Reshaping a nanobody against profilin-1

The target was profilin-1, an actin-binding protein from Caenorhabditis elegans: MSGWNAYIDTMTAAAPSIKRCAIVGAADGSVWARTEADNVFKASEEELKTFVALFNDVTQVPAKGADIEGVHYVVPRTEESLIFGKKENTGFFAVKTKSAVLIAVYEGPNEVAAQVRKAVESMQTYLNNAGY

The starting binder was a nanobody (VHH): QVQLQESGGGLVQPGGSLRLSCAASGFTFDDYYMYWVRQAPEKGLEWVSTISSSGSYTYYKDSVKGRFTVSRDNAKNTLYLQMNSLKPEDAAQYYCAADIYESGFADYRGQGTQVTVSS

Here is the predicted structure of the unmutated complex.
């Protein structure tokens, strides 16, 4: 188990509605850590490479949506370093740091979404401050 | 006072090998997971490898699996990275790191050692 799993544990502890999450390299989508076992994060290398490239121009993402784990999401909102996707009662938040993209997939209503966003943004700030 | 001192970097041709070392002091080395991270110019730090406190478990970034081997000698307070089949994309400043401040994020790093891969 890599030491990067502590980031996974921190995010899932901060927002228990996170069902799956991962930390991937911003340049190539390579997986640094992810949820495993019964909650394995199941995105392919090619899907992750395509996904992280969305951060090269987040303004184009709402028109296209985004795919992660083979699921297509509507993207109602982006910010320079944040993509928010929705599908029915599920969604994801993805945030970019200097070196990585943090992805959290959750289930639940809008109150849950706010908790998930706070958890990933807190980790984003921490990783950026550490030089990641 | 915690110190991590990396060494062993240099210039190597593609396909070549280097062995990096990291001398640790100022903490109980064999209580801590150790990490190798690297940084290419104008990029952020990238995780490369992790080794457990006893050395029994090792982890690698996918792009270096089968080429890099992390190891440690707890009697000498030294961490190693054997790098074989080096590629141009491996060129970077390499740092050893540990979770000294219990943040779980490899929160202390040495000064680094430069690895350059060119023909």
């Amino acid at each position: 188990m890599s030491g990067w799993n502590a980031y996974i544990d921190t995010m899932t502890a901060a927002a228990p509605s996170i069902k799956r999450c991962a930390i991937v390299g911003a340049a190539d989508g390579s997986v640094w850590a992810r949820t495993e076992a019964d909650n394995v994060f199941k995105a392919s290398e090619e899907e992750l490479k395509t996904f992280v490239a969305l951060f090269n121009d987040v303004t184009q993402v709402p028109a296209k949506g985004a795919d992660i784990e083979g699921v297509h999401y509507v993207v109602p909102r982006t910010e320079e370093s944040l993509i928010f996707g929705k599908k029915e009662n599920t969604g994801f938040f993805a945030v970019k740091t200097k070196s990585a993209v943090l992805i959290a997939v959750y289930e639940g209503p809008n109150e849950v979404a706010a908790q998930v966003r706070k958890a990933v943004e807190s980790m984003q700030t921490y990783l950026n401050n550490a030089g990641y | 006072q915690v110190q991590l001192q990396e060494s062993g970097g240099g210039l190597v041709q593609p396909g070549g090998s280097l062995r990096l070392s990291c001398a640790a002091s100022g903490f109980t080395f064999d209580d801590y997971y150790m990490y190798w991270v690297r940084q290419a110019p104008e990029k952020g730090l990238e995780w490369v490898s992790t080794i457990s406190s006893s050395g029994s478990y090792t982890y690698y970034k996918d792009s270096v699996k089968g080429r890099f081997t992390v190891s440690r000698d707890n009697a000498k307070n030294t961490l190693y990275l054997q790098m074989n089949s080096l590629k141009p994309e491996d060129a970077a400043q390499y740092y050893c790191a540990a979770d000294i401040y219990e943040s779980g994020f490899a929160d202390y790093r040495g000064q680094g050692t430069q690895v350059t891969v060119s023909s």

The site on profilin comprised helix residues T59, P62, A63, K64, N110, E111, A113, A114 and R117, strand residues V74, F84, K86 and F93, and the loop from V75 to T78. Numbering is sequential along each chain and follows no antibody scheme.

All structures and outcomes were computed, not measured, with each change judged from a prediction of the interface. Each candidate was built on the working design, the best sequence up to that point.

1. The first candidate carried Y57→R/Y101→H, in the binding loops CDR2 and CDR3. The starting nanobody could not be placed reliably on profilin, so neither tyrosine had a known partner. The predicted effect was neutral. The candidate was just as hard to place, and both substitutions were dropped.

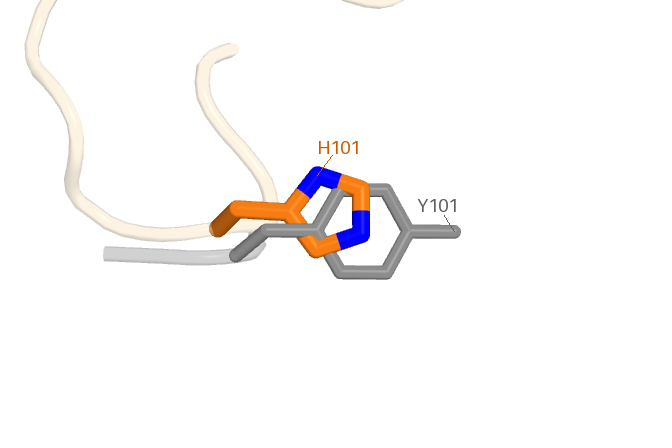
Y101→H is shown with the old side chain gray and the new one orange; target residues, blue in close-ups, are too distant to appear here. Dashes in these pictures mark polar contacts in a single prediction; a bond that most other predictions lack is treated as absent in the text.

2. Y101→R put a long, positively charged side chain in place of the same CDR3 tyrosine, which had no assignable contacts. It made no difference to the prediction. No dependable binding mode emerged, and the starting sequence remained the working design.

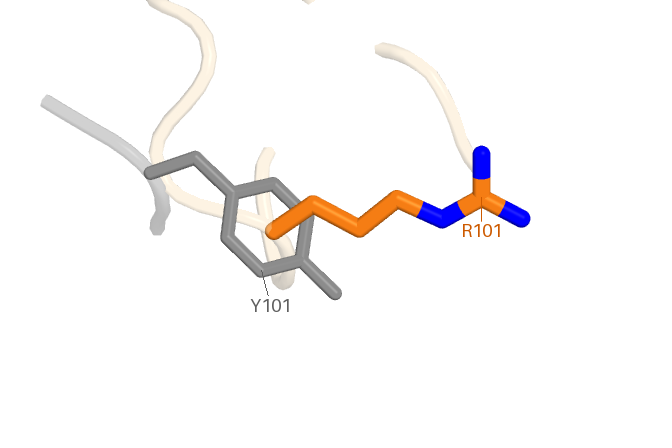
Y101→R is shown with no target residue near enough to draw.

3. A106→T replaced a small CDR3 residue, also without a defined partner, with a branched, polar one. The predicted effect was nil. The nanobody's position stayed uncertain, and alanine was retained.

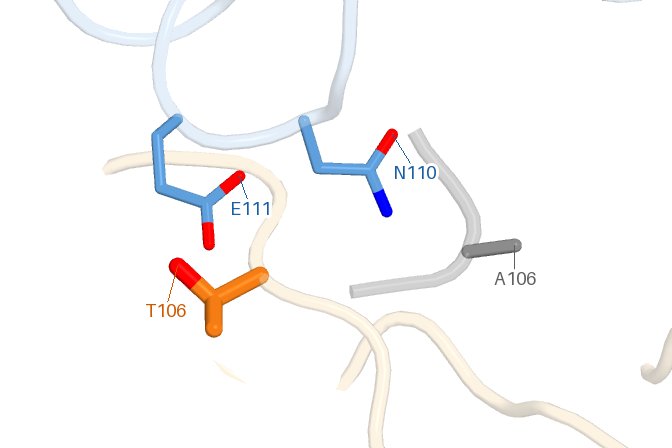
A106→T is shown near target N110 and E111, with the earlier binder superimposed.

4. F105→W enlarged an aromatic residue in CDR3 that had no established contact. The predicted effect was positive, and this became the working design. The nanobody now took a defined position, with W105 against target P76 and K86. The broad indole probably covered the proline ring and the hydrocarbon part of the lysine better than a phenyl ring could. Because it was the only substitution, the gain belonged to it.

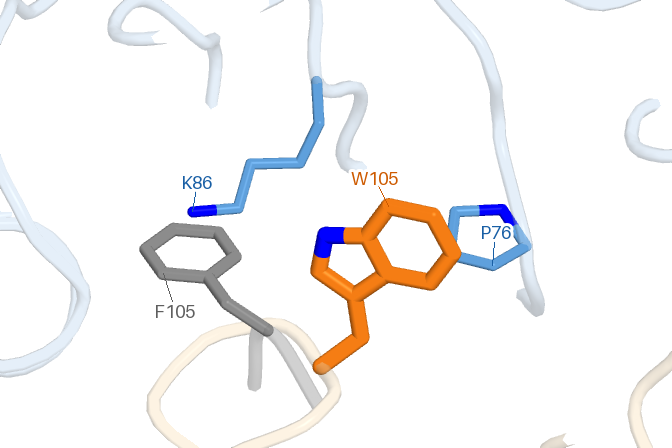
F105→W is shown beside target P76 and K86, with the earlier binder superimposed.

5. A98→T/D99→E/S103→V added bulk at three CDR3 positions. A98 had made no consistent contact, D99 had formed a salt bridge with target R77, and S103 had rested on target N110 and A114. Together they had a negative predicted effect and were discarded. The nanobody lost its defined placement, perhaps because the loop could not accommodate all the added volume, but no single substitution could be blamed.

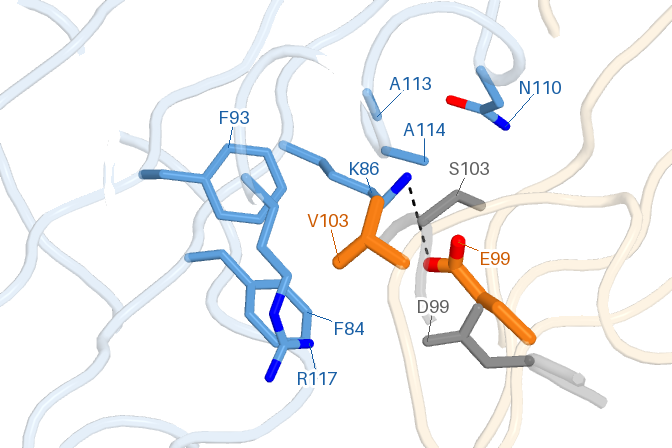
S103→V and D99→E are shown among target F84, K86, F93, N110, A113, A114 and R117.

6. Next came Y33→H/W105→F/A106→P. Y33, in CDR1, had lain against target R77, W105 had covered target P76 and K86, and the backbone of A106 had hydrogen-bonded to target N110. The predicted effect was roughly neutral, and the working design stood. The nanobody had moved, however: F105 met target W4, Y7, A130 and Y132, while H33 grazed target G3. P106 leaned on target W4 and made a backbone hydrogen bond to target Y132. A similar outcome thus concealed a different interface and did not show that the original site tolerated these residues.

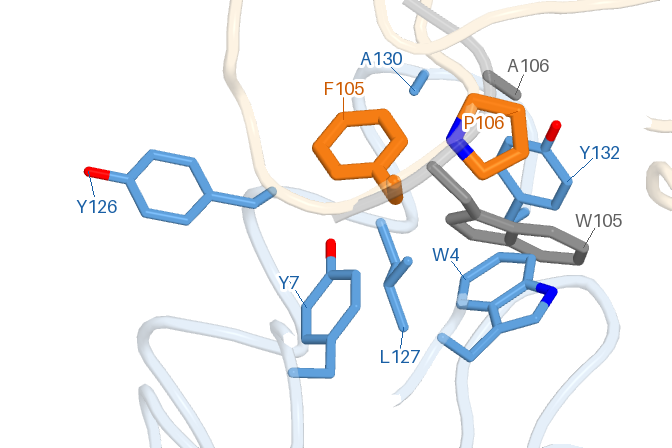
W105→F and A106→P are shown near target W4, Y7, Y126, L127, A130 and Y132, with the earlier binder superimposed.

7. Y33→D/S103→Y/G104→I put an acid in CDR1 and two bulky residues in CDR3. Y33 had contacted target R77, S103 had met target N110 and A114, and G104 had brushed target R77, F84 and F93. The predicted effect proved negative, and nothing was kept. No reliable placement remained. Glycine may have allowed a close approach or a turn that isoleucine could not, although either of the other changes could also have been responsible.

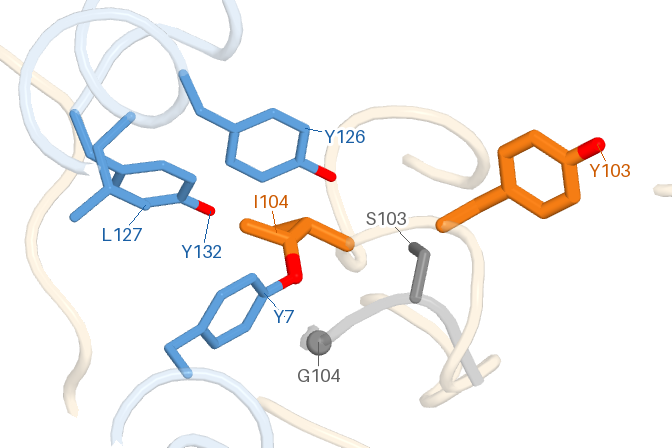
G104→I and S103→Y are shown near target Y7, Y126, L127 and Y132, with the earlier binder superimposed.

8. Y101→H returned, now alone and in a loop containing W105. The tyrosine had made no lasting contact with profilin. This time the predicted effect was positive, and histidine was carried forward. H101 only skimmed target A114, too little to explain the gain. The contrast with candidate 1 suggested that a substitution may show its value only once the binder has a settled position.

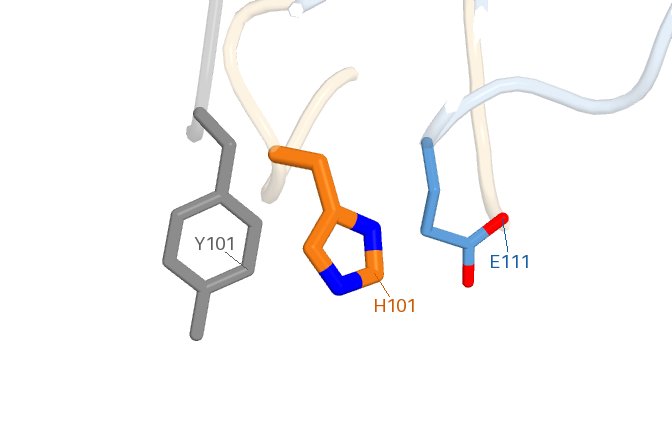
Y101→H is shown near target E111.

9. K61→A/S103→I shortened a framework lysine that had lightly touched target A63 and enlarged the serine lying against target N110. The predicted effect was strongly negative, so the pair was rejected. The binding mode was no longer defined. Isoleucine may have been too large for the space beside the target helix, but its effect could not be separated from the loss of the lysine.

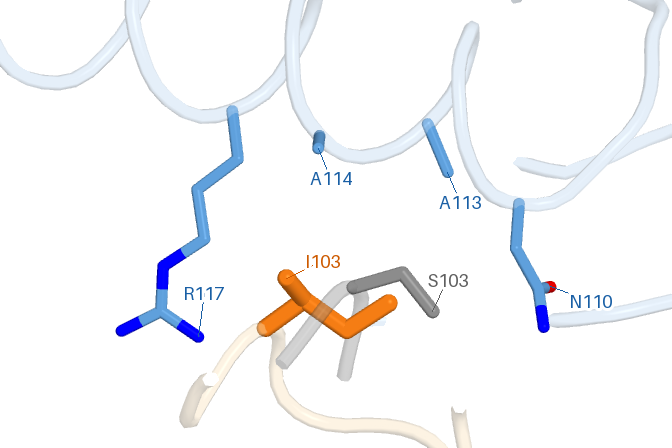
S103→I is shown beside target N110, A113, A114 and R117.

10. Y33→E/G104→D placed two acids near basic parts of the site. Y33 had rested on target R77, and G104 had been in glancing contact with target P76, R77, F84 and R117. A large negative predicted effect ruled the candidate out, and the nanobody could no longer be placed with confidence. Opposite charges pay off only when their geometry makes up for the water they shed. Burying a carboxylate at 104, or losing the ring at 33, plausibly cost more than any attraction returned.

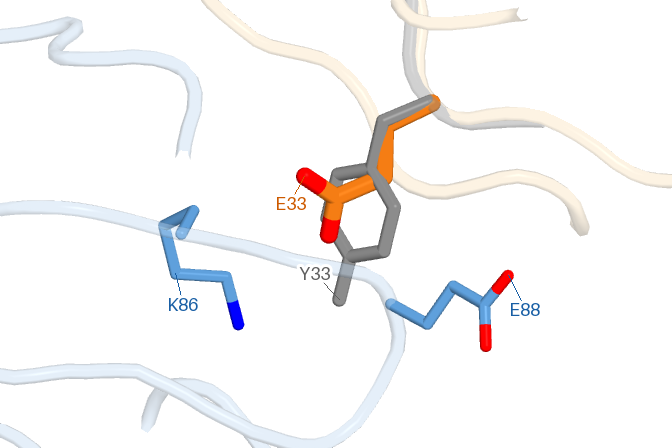
Y33→E is shown near target K86 and E88, with the earlier binder superimposed.

11. H101→Y/W105→F/A106→L restored two starting residues and added a leucine. H101 had grazed target A114, W105 had sat on target P76 and K86, and the A106 backbone had bonded to target N110. The predicted effect was sharply negative, and the working design was unchanged. The loss of a defined placement was consistent with undoing both earlier gains, though leucine may have contributed.

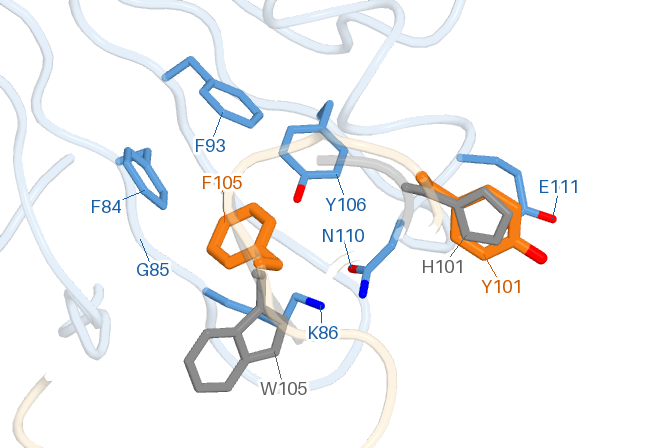
W105→F and H101→Y are shown among target F84, K86, F93, N110 and E111.

12. Y33→W/Y57→R/H101→R altered all three binding loops. Y33 had lain against target R77, Y57 had lacked a steady partner, and H101 had just reached target A114. The predicted effect was slightly positive, and all three were adopted. R101 formed a salt bridge with target E111, W33 kept a ring against target R77, and R57 found no regular partner. Elsewhere, binder T50 lost its contact with target R77, and binder D62 its salt bridge with target K64. Those losses may have offset much of the benefit of the new charge pair.

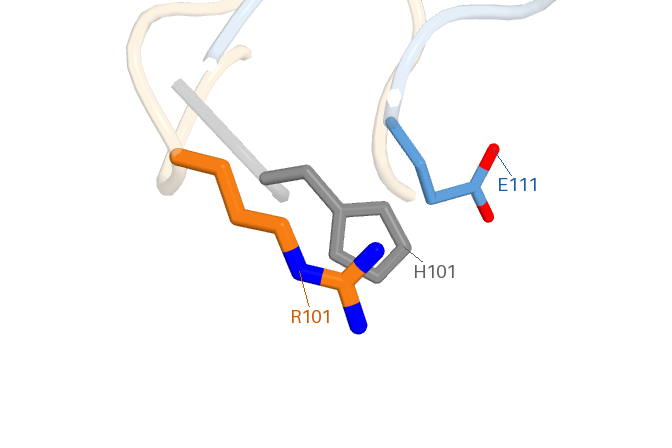
H101→R is shown beside target E111.

13. I100→T/S103→V/A106→P/D107→E changed four CDR3 residues. I100 had made no consistent contact, S103 had pressed on target N110, and A106 and D107 had only brushed that asparagine. The set had a positive predicted effect and entered the working design. V103 reached target N110, A113 and A114, whereas T100, P106 and E107 had no steady partners, and binder T50 lost contact with target P76. A compact nonpolar side chain suits a helix face made of alanines, and proline may have stiffened the loop, but neither contribution was isolated.

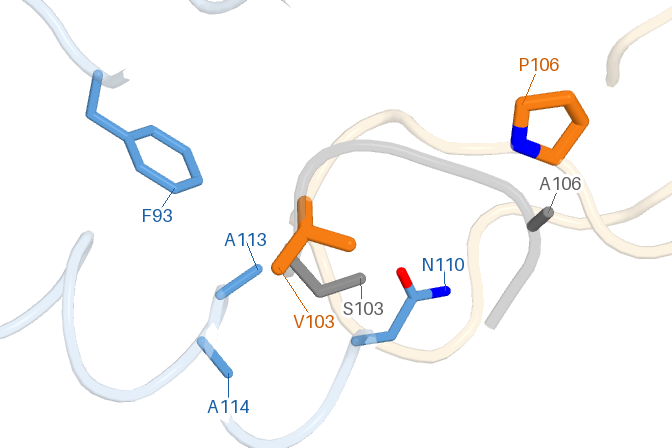
S103→V and A106→P are shown with target F93, N110, A113 and A114.

14. D99→E/E102→D lengthened one CDR3 acid and shortened another. D99 had been paired with target R77, and the E102 backbone had hydrogen-bonded to target R117. The predicted effect was strongly positive, and both were kept. E99 and D102 preserved those interactions, while binder T50 regained contact with target R77. Such similar contacts hardly explained so large a gain, though the new lengths may have improved the geometry around the arginines. E99 and V103 had both appeared in candidate 5, so that setback probably reflected T98 or the different surrounding sequence.

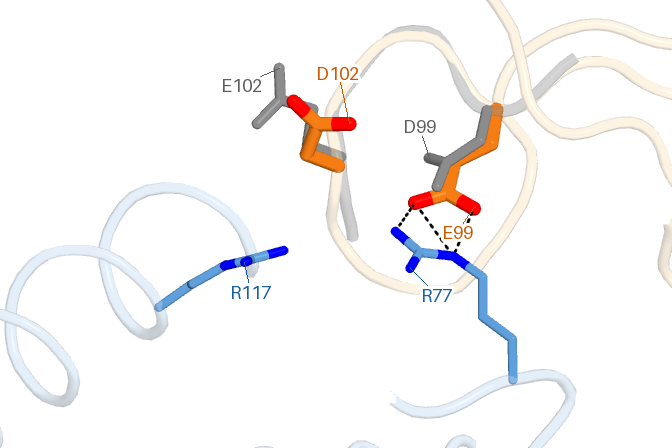
E102→D and D99→E are shown with target R77 and R117.

15. S52→D/E107→D added an acid in CDR2 and shortened one in CDR3. S52 had lacked a regular contact, while E107 had by now hydrogen-bonded to target N110, close to the like charge of target E111. The predicted effect was negligible, and the pair was not retained. D52 found no steady partner, D107 only grazed target N110, and binder D62 lost its packing against target A63 and K64. Any relief of repulsion may have been cancelled by the weaker contacts.

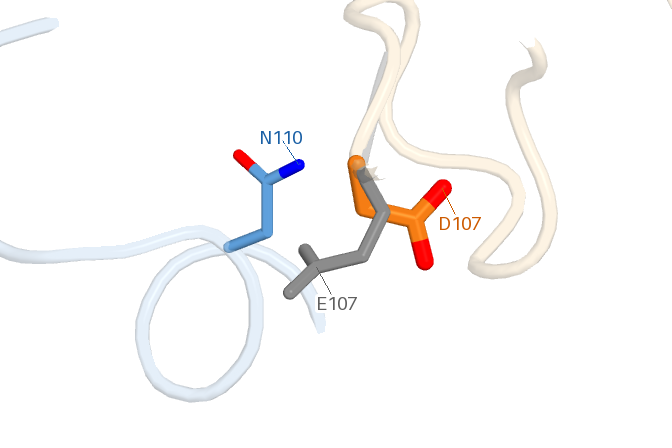
E107→D is shown beside target N110.

16. V103→T exchanged a methyl group for a hydroxyl while keeping the branched shape. The valine had nestled against target F93, N110, A113 and A114. The predicted effect was probably negative, and valine stayed. T103 held only the two alanines. Binder D102 gained a salt bridge with target R77, but binder Y59 and D62 lost packing against target T59 and A63, respectively. The patch seemed to prefer a wholly nonpolar side chain of this size.

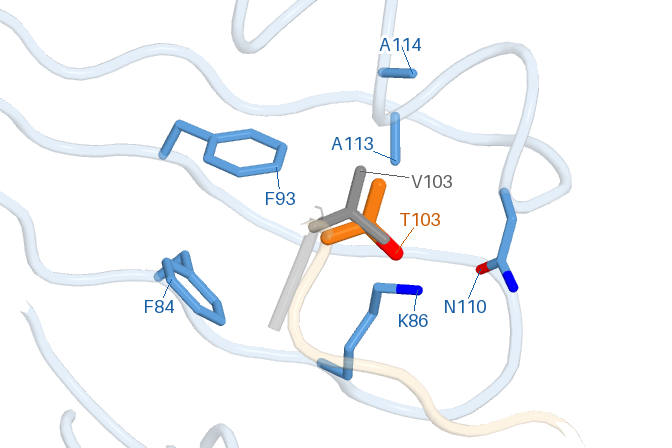
V103→T is shown among target F84, K86, F93, N110, A113 and A114.

The best design overall was candidate 14, which had a confidently modelled interface and was predicted to be far better than the start: QVQLQESGGGLVQPGGSLRLSCAASGFTFDDYWMYWVRQAPEKGLEWVSTISSSGSRTYYKDSVKGRFTVSRDNAKNTLYLQMNSLKPEDAAQYYCAAETRDVGWPEYRGQGTQVTVSS

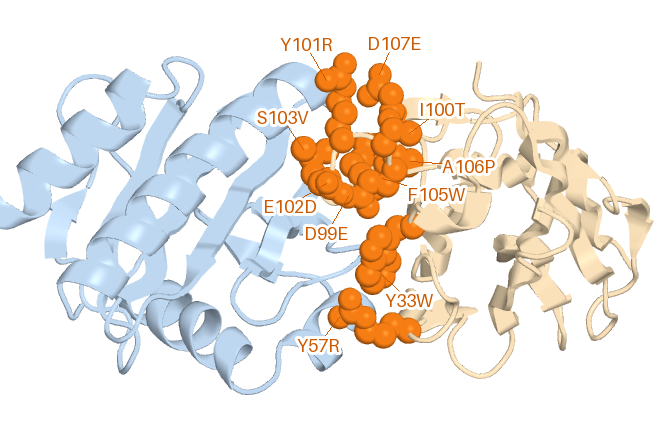
The final complex is shown with profilin pale blue, the nanobody pale orange and the side chains that differ from the start as orange spheres.

The predictions favored a binder that surrounded target P76 and R77 with aromatic side chains. The clearest case was tryptophan at 105, which lay against target V74, P76 and K86. Binder Y35 and W47 also met target P76, W33 and Y59 met target R77, and T50 hydrogen-bonded to the backbone of target P76. Around this core the favored design had three charge pairs: binder E99 with target R77, binder R101 with target E111, and binder D62 with target K64. Along the helix from target N110 to R117, it used a small nonpolar valine at 103, backbone hydrogen bonds from D102 and P106, and a side-chain hydrogen bond from E107.

The predictions disfavored candidates that replaced binder G104, put an acid at 33, or put isoleucine or tyrosine at 103, although each of these was tried only alongside other substitutions. They pointed toward keeping a ring at 33, glycine at 104 and tryptophan at 105, with glutamate at 99 and aspartate at 102 retained as a pair.